# Tuning a helical minibinder against a bacterial solute-binding protein

The target was a family 3 solute-binding protein from Gammaproteobacteria.

Target sequence: MNFTRSAFLRIFTALVCLAGSYSSQAIAQPDLKIITEDWAPYNYEEDKVVKGLSTEIVQAIMDELGEHYPIHIYPGPRGDRMLDTEPNIMYFSIFRTPEREEKYKWIGPISDQAIYFYKHKDNPKSYKTVDDIKQASLVSVPYKGLVTDQVEAQGITNVIRLQSRERQLAMLFKDRAELAVNTSPLGVAYYLKQMGKSADSLVQTEVKLLEFPLYIACSKEIPDSAIERWQEALERVQASDNYANIYNKYPFLMDPH

The site was largely helical, with a nonpolar patch around Pro185 and Tyr247 and acidic residues including Asp112, Glu228, Glu232 and Glu235. A 63-residue minibinder faced it with two helices.

Starting design: QSFRYYAEMFQIRIRLYRILYQRYRQLLAEAERTGGTPEQARQIRQQFRRARREVDRALRFAR

Structure prediction before any mutation:
Amino acid sequence: MNFTRSAFLRIFTALVCLAGSYSSQAIAQPDLKIITEDWAPYNYEEDKVVKGLSTEIVQAIMDELGEHYPIHIYPGPRGDRMLDTEPNIMYFSIFRTPEREEKYKWIGPISDQAIYFYKHKDNPKSYKTVDDIKQASLVSVPYKGLVTDQVEAQGITNVIRLQSRERQLAMLFKDRAELAVNTSPLGVAYYLKQMGKSADSLVQTEVKLLEFPLYIACSKEIPDSAIERWQEALERVQASDNYANIYNKYPFLMDPH
Amino acid sequence: QSFRYYAEMFQIRIRLYRILYQRYRQLLAEAERTGGTPEQARQIRQQFRRARREVDRALRFAR
């Protein structure tokens, strides 16, 4: 029996085992919790399934990565607490502010949206500044949250707070509020369709409350390598036909003239 | 009409994102073929992400 031949087989077997051991190191991933709040049409629950434009973008990222975590909706204050105190949170559809910049790691933007004040089409007044908004008889706003906080930060006090986005917009049709502000142009289009109203029944003013590119805010404890993998996957999604196809599902809920 | 304008600006954004991503992938491939370093790859990525931010900024101001 050739001694050199036996030694060669043992060396080859050891190399194959090392390669197998190296492959097993790839499974040490954090157990992520993917959360959001209720904000149709970006993220909402229907028949116990989380849906929406931002939800589908996040799902597309997970498909690109071959990683699948359930998505949960929580009230905004609870989601904020989870993000601040738990080590494994990814909270999407979040505004990236200077106050938050250093608190979290960031993936995004998922979309780039702006929130404007709206008027009924029959209202002939022109609104160009925040001072014009302050002189309106009444502005319909959400009961709480970032939009309402920003309205208050601008010194706008002539407000009525309502819990339902449909009711907030309905105030314009019933002449109970002069202006409304609650969501992006896409969100306004969504609610007008739900209300059986035409796309041109409300008119966007020139006054922008805020621009909010939507981000994924991530717990600091999530490794930078995971953040980068998610960012790369997002960039692939946004450059693909899939991104446009996702928007075509939540498209254009109104017939253009 | 504000909704139509919003939809048009979004379609322009998607097209620009695709163009930038294709260029980014080309630059990464070229760097890899010529023995590129991790630092070169990082610089190419930073340039790509800066360009995307400039698109986002420009389309916001175009309104």
């Amino acid at each position: 029996m050739n001694f050199t031949r036996s030694a060669f087989l043992r060396i080859f077997t050891a190399l194959v085992c090392l390669a197998g051991s190296y492959s097993s190191q790839a499974i040490a991933q954090p157990d992520l919790k993917i959360i959001t709040e209720d904000w149709a049409p970006y993220n909402y629950e229907e028949d116990k399934v989380v849906k929406g434009l931002s939800t589908e973008i996040v799902q597309a990222i997970m498909d690109e990565l071959g990683e699948h975590y359930p998505i949960h909706i929580y009230p905004g204050p609870r989601g904020d607490r989870m993000l601040d105190t738990e080590p494994n949170i990814m909270y999407f559809s979040i505004f990236r502010t200077p106050e938050r910049e250093e608190k979290y790691k960031w993936i995004g933007p998922i979309s780039d949206q702006a929130i404007y004040f709206y008027k009924h089409k029959d209202n002939p007044k022109s609104y160009k500044t925040v001072d014009d908004i302050k002189q309106a008889s009444l502005v319909s706003v959400p009961y709480k949250g970032l939009v309402t906080d920003q309205v208050e930060a601008q010194g706008i006090t002539n407000v009525i707070r309502l819990q339902s986005r449909e009711r907030q917009l309905a105030m314009l049709f019933k002449d109970r509020a002069e202006l409304a502000v609650n969501t992006s142009p896409l969100g306004v289009a969504y609610y007008l369709k739900q209300m059986g109203k035409s796309a041109d029944s409300l008119v966007q003013t020139e006054v922008k409350l805020l621009e909010f590119p939507l981000y994924i805010a991530c717990s600091k404890e999530i490794p930078d390598s995971a953040i980068e993998r998610w960012q790369e996957a997002l960039e692939r999604v946004q450059a693909s036909d899939n991104y446009a196809n996702i928007y075509n599902k939540y498209p254009f809920l109104m017939d253009p003239h | 009409q504000s909704f139509r304008y919003y939809a048009e600006m979004f379609q322009i954004r998607i097209r620009l994102y695709r163009i930038l991503y294709q260029r980014y992938r080309q630059l990464l491939a070229e760097a890899e073929r010529t023995g590129g370093t991790p630092e070169q790859a990082r610089q190419i990525r930073q340039q790509f992400r800066r360009a995307r931010r400039e698109v986002d900024r420009a389309l916001r101001f175009a309104r």

All structures and outcomes here are unverified predictions from a structural model, not measurements.

## F3V and Y21L

Once F3V and Y21L were introduced, the predicted interaction weakened sharply. In the binder's first helix, Phe3 had rested against the target's Pro185, Val188, Ala189, Leu192 and Ala199, and Tyr21 against Glu235, Arg236 and Ala239. The model could not place the candidate reliably. Both replacements were smaller, so either may have left a gap.

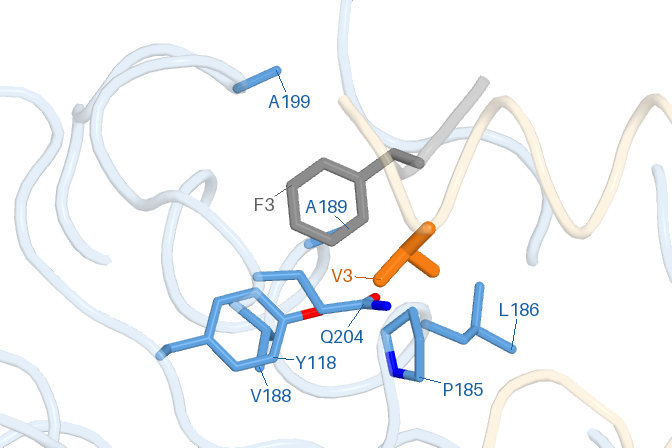
F3V overlaid on the earlier pose near Pro185, Val188 and Ala189, with the old side chain gray, the new one orange and target residues blue. Dashes in these pictures mark polar contacts in a single prediction; the description keeps to bonds found in a majority of the models.

## F3Q and R45E

As for F3Q with R45E, predicted binding was much looser, with no dependable pose. Glutamine brought a polar amide to Phe3's greasy patch. On the binder's second helix, Arg45 had formed salt bridges with the target's Glu228 and Glu232, which glutamate would probably repel.

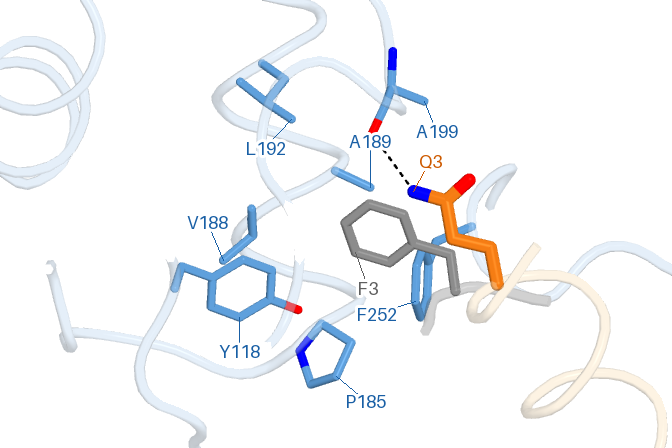
F3Q with the target's Pro185, Val188, Ala189 and Leu192.

## A7L, E8Q and Q22E

Evaluating A7L, E8Q and Q22E suggested essentially unchanged binding. None of these first-helix positions had held a steady contact, and only Leu7 now grazed the target, at Asn248 and Pro251. The pose shifted: the binder's Phe3 reached Pro251 and Arg18 hydrogen-bonded to the Ser240 backbone, but Arg60 lost its salt bridge to Asp112. Gains and losses may have cancelled, and the starting design stayed.

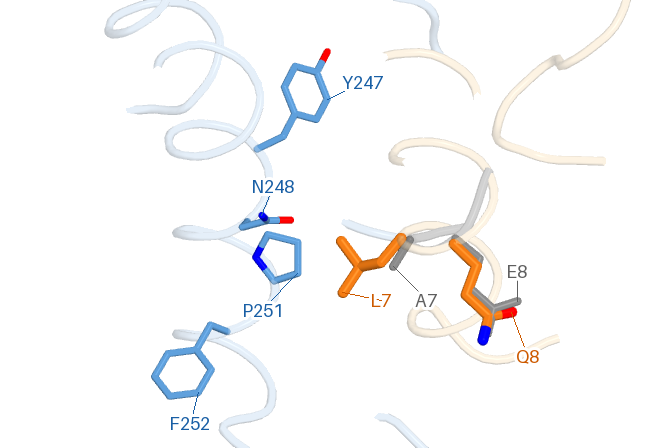
A7L and E8Q with the target's Tyr247, Asn248 and Pro251.

## F3Y and R45H

The model suggested that F3Y and R45H left affinity far lower, and the binder's placement became uncertain. Tyrosine added a hydroxyl at a nonpolar contact, while histidine, short and mostly neutral, was unlikely to keep Arg45's salt bridges. Either could have been responsible.

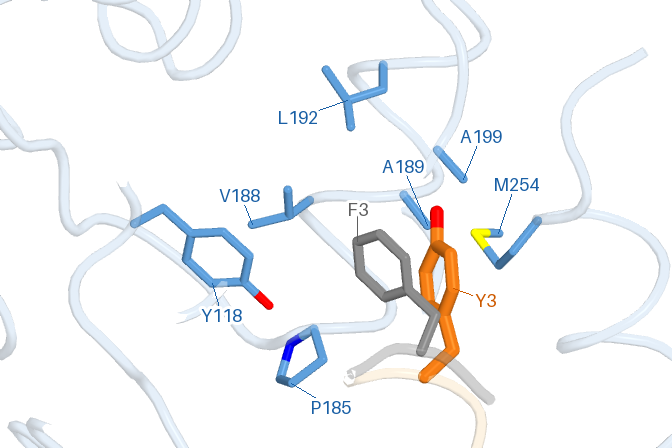
F3Y with the target's Pro185, Val188, Ala189 and Leu192.

## F3L and A7L

Put simply, F3L and A7L made the binder stick more tightly in the model. Leu3 settled on the target's Pro185 and Leu186, giving up Phe3's other contacts, and Leu7 reached Pro251, which alanine had not. As the pose shifted, the binder's Gln11 and Arg18 gained hydrogen bonds to Asn248 and the Ser240 backbone.

A7L had brought no net gain in its earlier combination, so the leucines may have worked together to seat the helix. This became the best design so far.

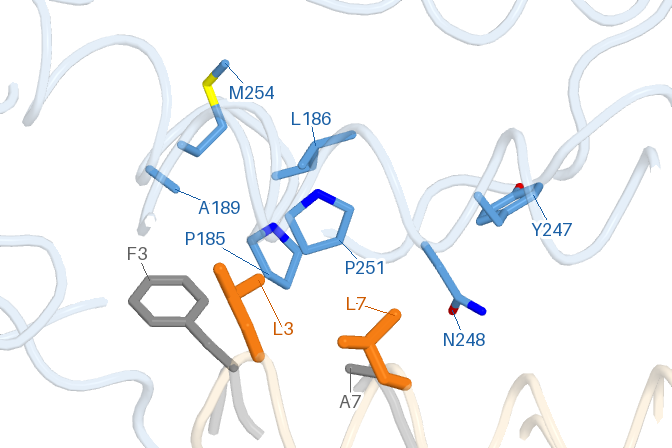
F3L and A7L with the target's Pro185, Leu186 and Pro251.

## R45K and R49K

The candidate with R45K and R49K, set against the best design so far, was a much weaker predicted binder, lacking a trustworthy pose. Arg45 had paired with the target's Glu228, and Arg49 with Glu228 and Glu235. Lysine kept the charge, but arginine's broader tip may have been needed to span two carboxylates from position 49.

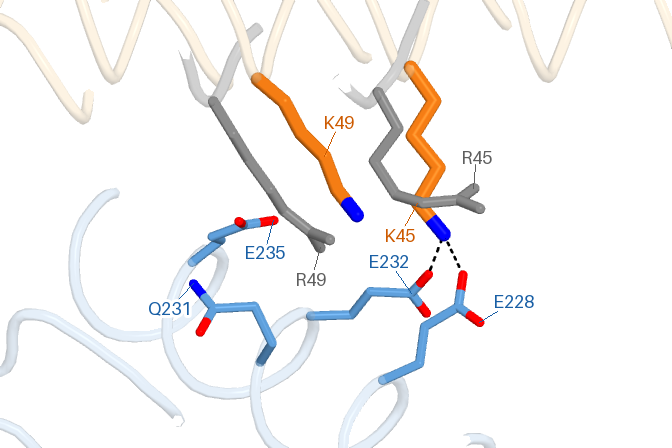
R49K and R45K with the target's Glu228, Glu232 and Glu235.

## Q1N and R18Y

With Q1N and R18Y in place, the modelled interaction weakened greatly and no clear pose emerged. The binder's terminal Gln1 had made no lasting contact. Arg18, however, had hydrogen-bonded to the backbone of the target's Ala239 and Ser240 and formed a salt bridge with Asp241, making its replacement by an uncharged ring the likelier cause.

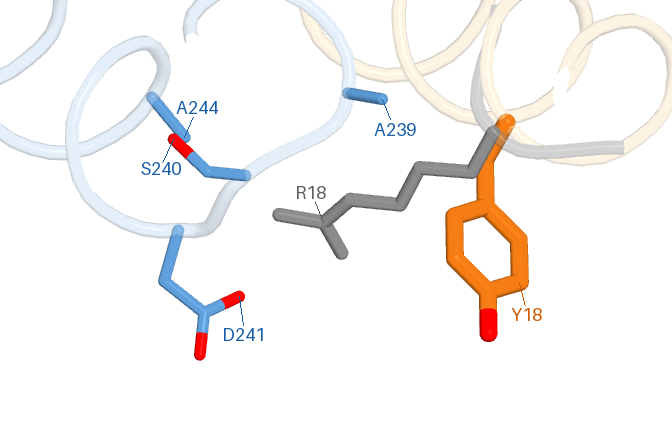
R18Y overlaid on the earlier pose near the target's Ala239, Ser240 and Asp241.

## R18V, Y24R and R63L

For R18V, Y24R and R63L, predicted binding was far looser, and the pose was unresolved. The binder's Tyr24 had not engaged the target steadily, and its terminal Arg63 had only brushed Tyr116 and Lys208. Suspicion again fell on position 18, where valine offered neither reach nor charge for the target's Asp241.

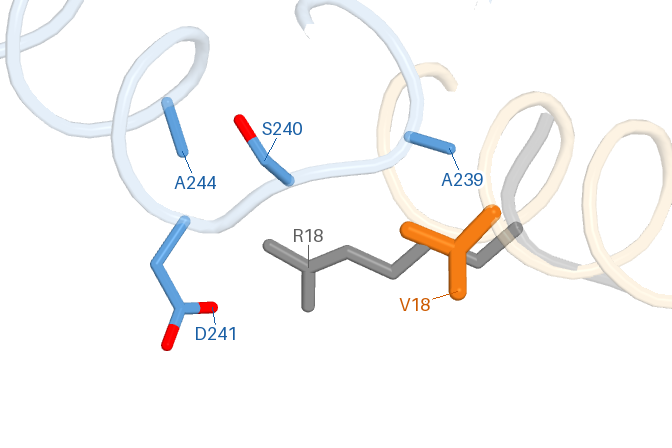
R18V overlaid on the earlier pose near the target's Ala239, Ser240 and Asp241.

## Y6W, Q11R and R52V

Modelling Y6W, Q11R and R52V suggested much poorer binding, without a reliable placement. The binder's Tyr6 had only skimmed the target's Asp112, whereas Gln11 and Arg52 had hydrogen-bonded to Asn248 and Gln238. Valine's side chain cannot form such bonds, and arginine may have been too long at position 11.

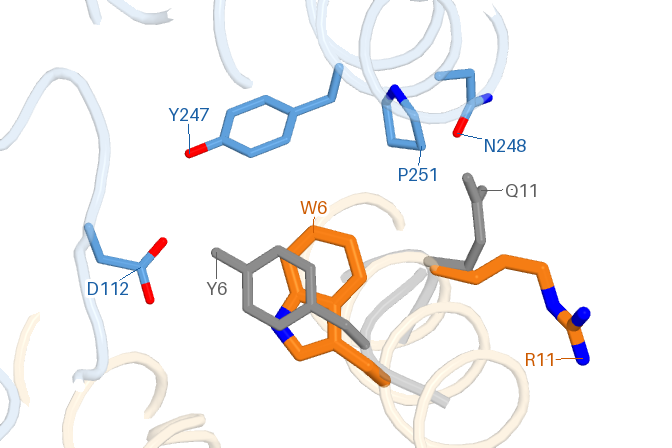
Q11R and Y6W overlaid on the earlier pose near the target's Asp112, Tyr247 and Asn248.

## R13H and R63T

The model indicated that R13H and R63T left affinity far below its previous level, with no convincing pose. The binder's Arg63 had been peripheral, but Arg13 had formed a salt bridge with the target's Asp112. Histidine probably lacked the length and charge to maintain it.

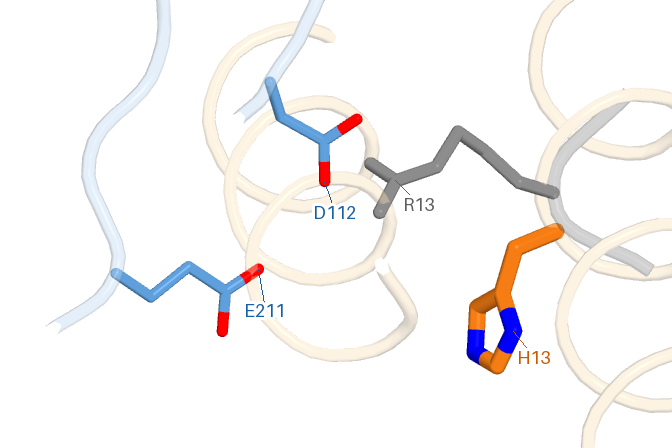
R13H overlaid on the earlier pose near the target's Asp112 and Glu211.

## Y6F and R13K

In short, Y6F and R13K were predicted to make the binder stick much less tightly, and its position became unclear. Phenylalanine removed only a hydroxyl from the lightly engaged Tyr6, and lysine preserved Arg13's charge. The target's Asp112 may have favored arginine's paired hydrogen bonds, though neither substitution was tested alone.

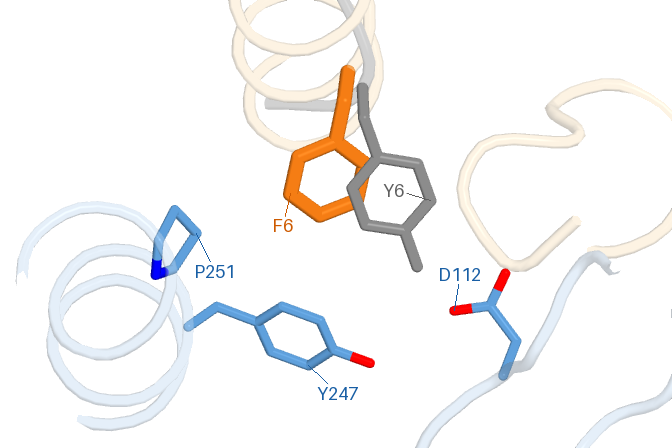
Y6F overlaid on the earlier pose near the target's Asp112, Tyr247 and Pro251.

## R18W and Y21H

The R18W and Y21H candidate was a far weaker binder in the model than the best design so far, and could not be placed with confidence. Tryptophan put uncharged bulk where Arg18 had met the target's Asp241. Histidine offered less surface than Tyr21 for covering Glu235, Arg236 and Ala239. Both may have contributed.

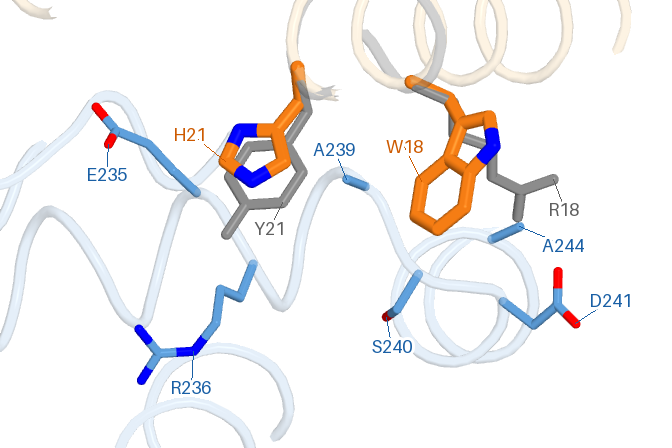
R18W and Y21H overlaid on the earlier pose near the target's Glu235, Arg236, Ala239 and Asp241.

## Y6W and I14K

Once Y6W and I14K were introduced, the predicted interaction strengthened. Where Tyr6 had made only a glancing contact, Trp6 nestled against the target's Leu53, Leu186, Tyr247 and Pro251. Lys14 lay on Ala244, whereas Ile14 had met Tyr243. The pose shifted, bringing the binder's Leu3 onto Ala189 and Phe10 onto Ala244, and moving Leu7 from Pro251 to Asn248.

Tryptophan's large ring plausibly filled unused nonpolar space, which would point to Q11R or R52V as the trouble in the earlier Y6W candidate. Both new substitutions were carried forward.

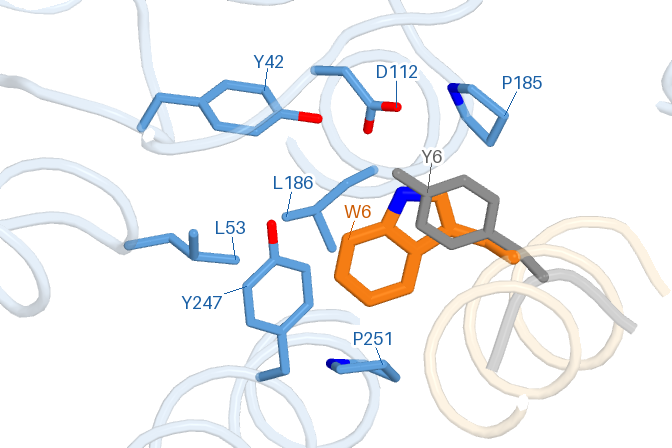
Y6W with the target's Leu53, Leu186, Tyr247 and Pro251.

## S2T and W6M

Turning to S2T and W6M, predicted binding was much looser, with no firm pose. The binder's Ser2, just before the first helix, had made only light contact with the target's Tyr118, Pro185 and Gln204. The likelier loss was Trp6, whose broad packing a slim, flexible methionine would struggle to reproduce.

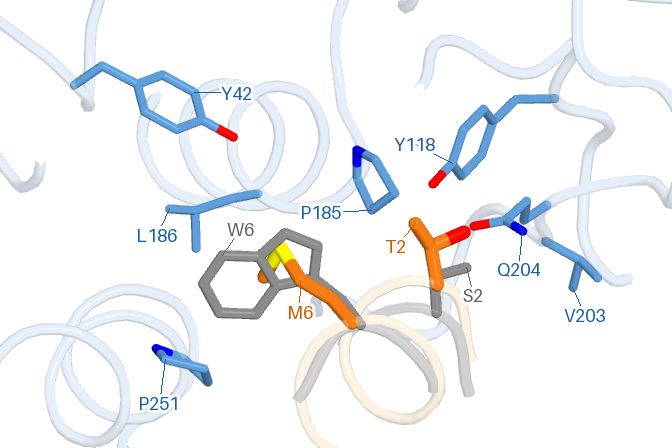
W6M and S2T overlaid on the earlier pose near the target's Tyr118, Pro185, Leu186 and Pro251.

## R18K, T34R and R45K

Evaluating R18K, T34R and R45K suggested better binding. Lys45 bridged the target's Glu228 and Glu232, where Arg45 had by then held only Glu228. Lys18 gave up arginine's salt bridge to Asp241 and hydrogen bond to Ala239, remaining just within reach of both. Position 34 made no steady contact before or after. Elsewhere, the binder's Leu7 gained Tyr247, and Lys14 gained Gln238 and Tyr243.

No single substitution could be credited, and all three were kept. The result suggested that R49K had been the earlier lysine pair's problem, and that position 18 needed a flexible, positive side chain more than a particular salt bridge.

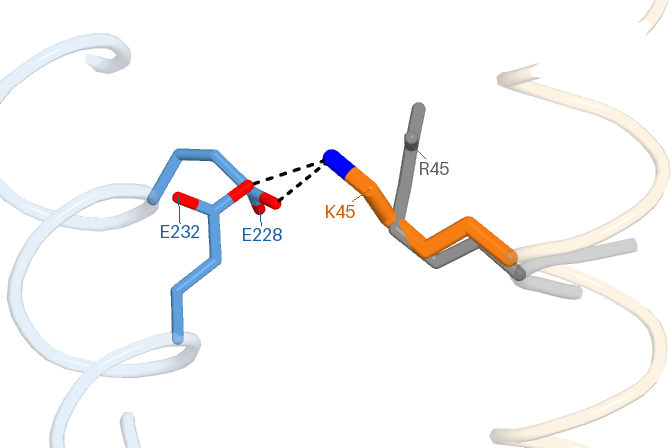
R45K with the target's Glu228 and Glu232.

## The final design

That candidate was the best overall, carrying F3L, Y6W, A7L, I14K, R18K, T34R and R45K. It had a confidently modelled interface and far better predicted binding than the starting design.

Final sequence: QSLRYWLEMFQIRKRLYKILYQRYRQLLAEAERRGGTPEQARQIKQQFRRARREVDRALRFAR

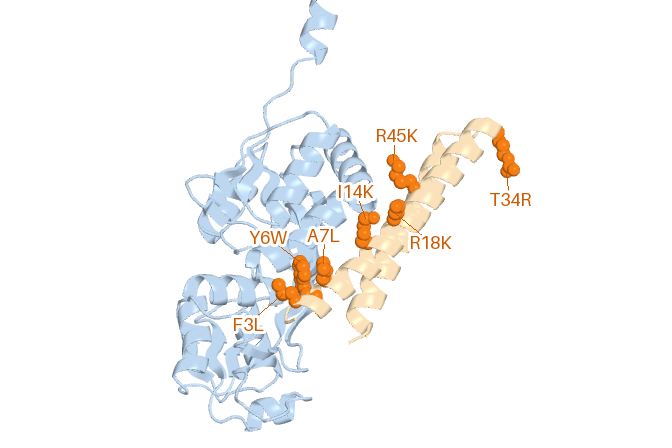
The final complex, with the target pale blue, the binder pale orange and substituted side chains as orange spheres.

## What this target wants

The predictions favored a nonpolar face on the binder's first helix: Leu3, a bulky Trp6, Leu7 and Phe10, covering the target's Pro185, Leu186, Tyr243, Tyr247 and Pro251. Further along, Lys14, Tyr17 and Tyr21 lay against the target helix around Gln238, joined by Phe48 from the second helix. The binder's Gln11 and Arg52 supplied hydrogen bonds to Asn248 and Gln238.

Around the target's acids, the predictions favored positive charge: arginine at binder position 13 for Asp112, arginine at 49 for Glu228 and Glu235, and lysine or arginine at 18 and 45.

Although substitutions always came in combinations, the predictions argued against small or polar residues at position 3, shrinking Trp6 or Tyr21, removing the positive charge at 18 or 45, and assuming that lysine could replace arginine at 13 or 49.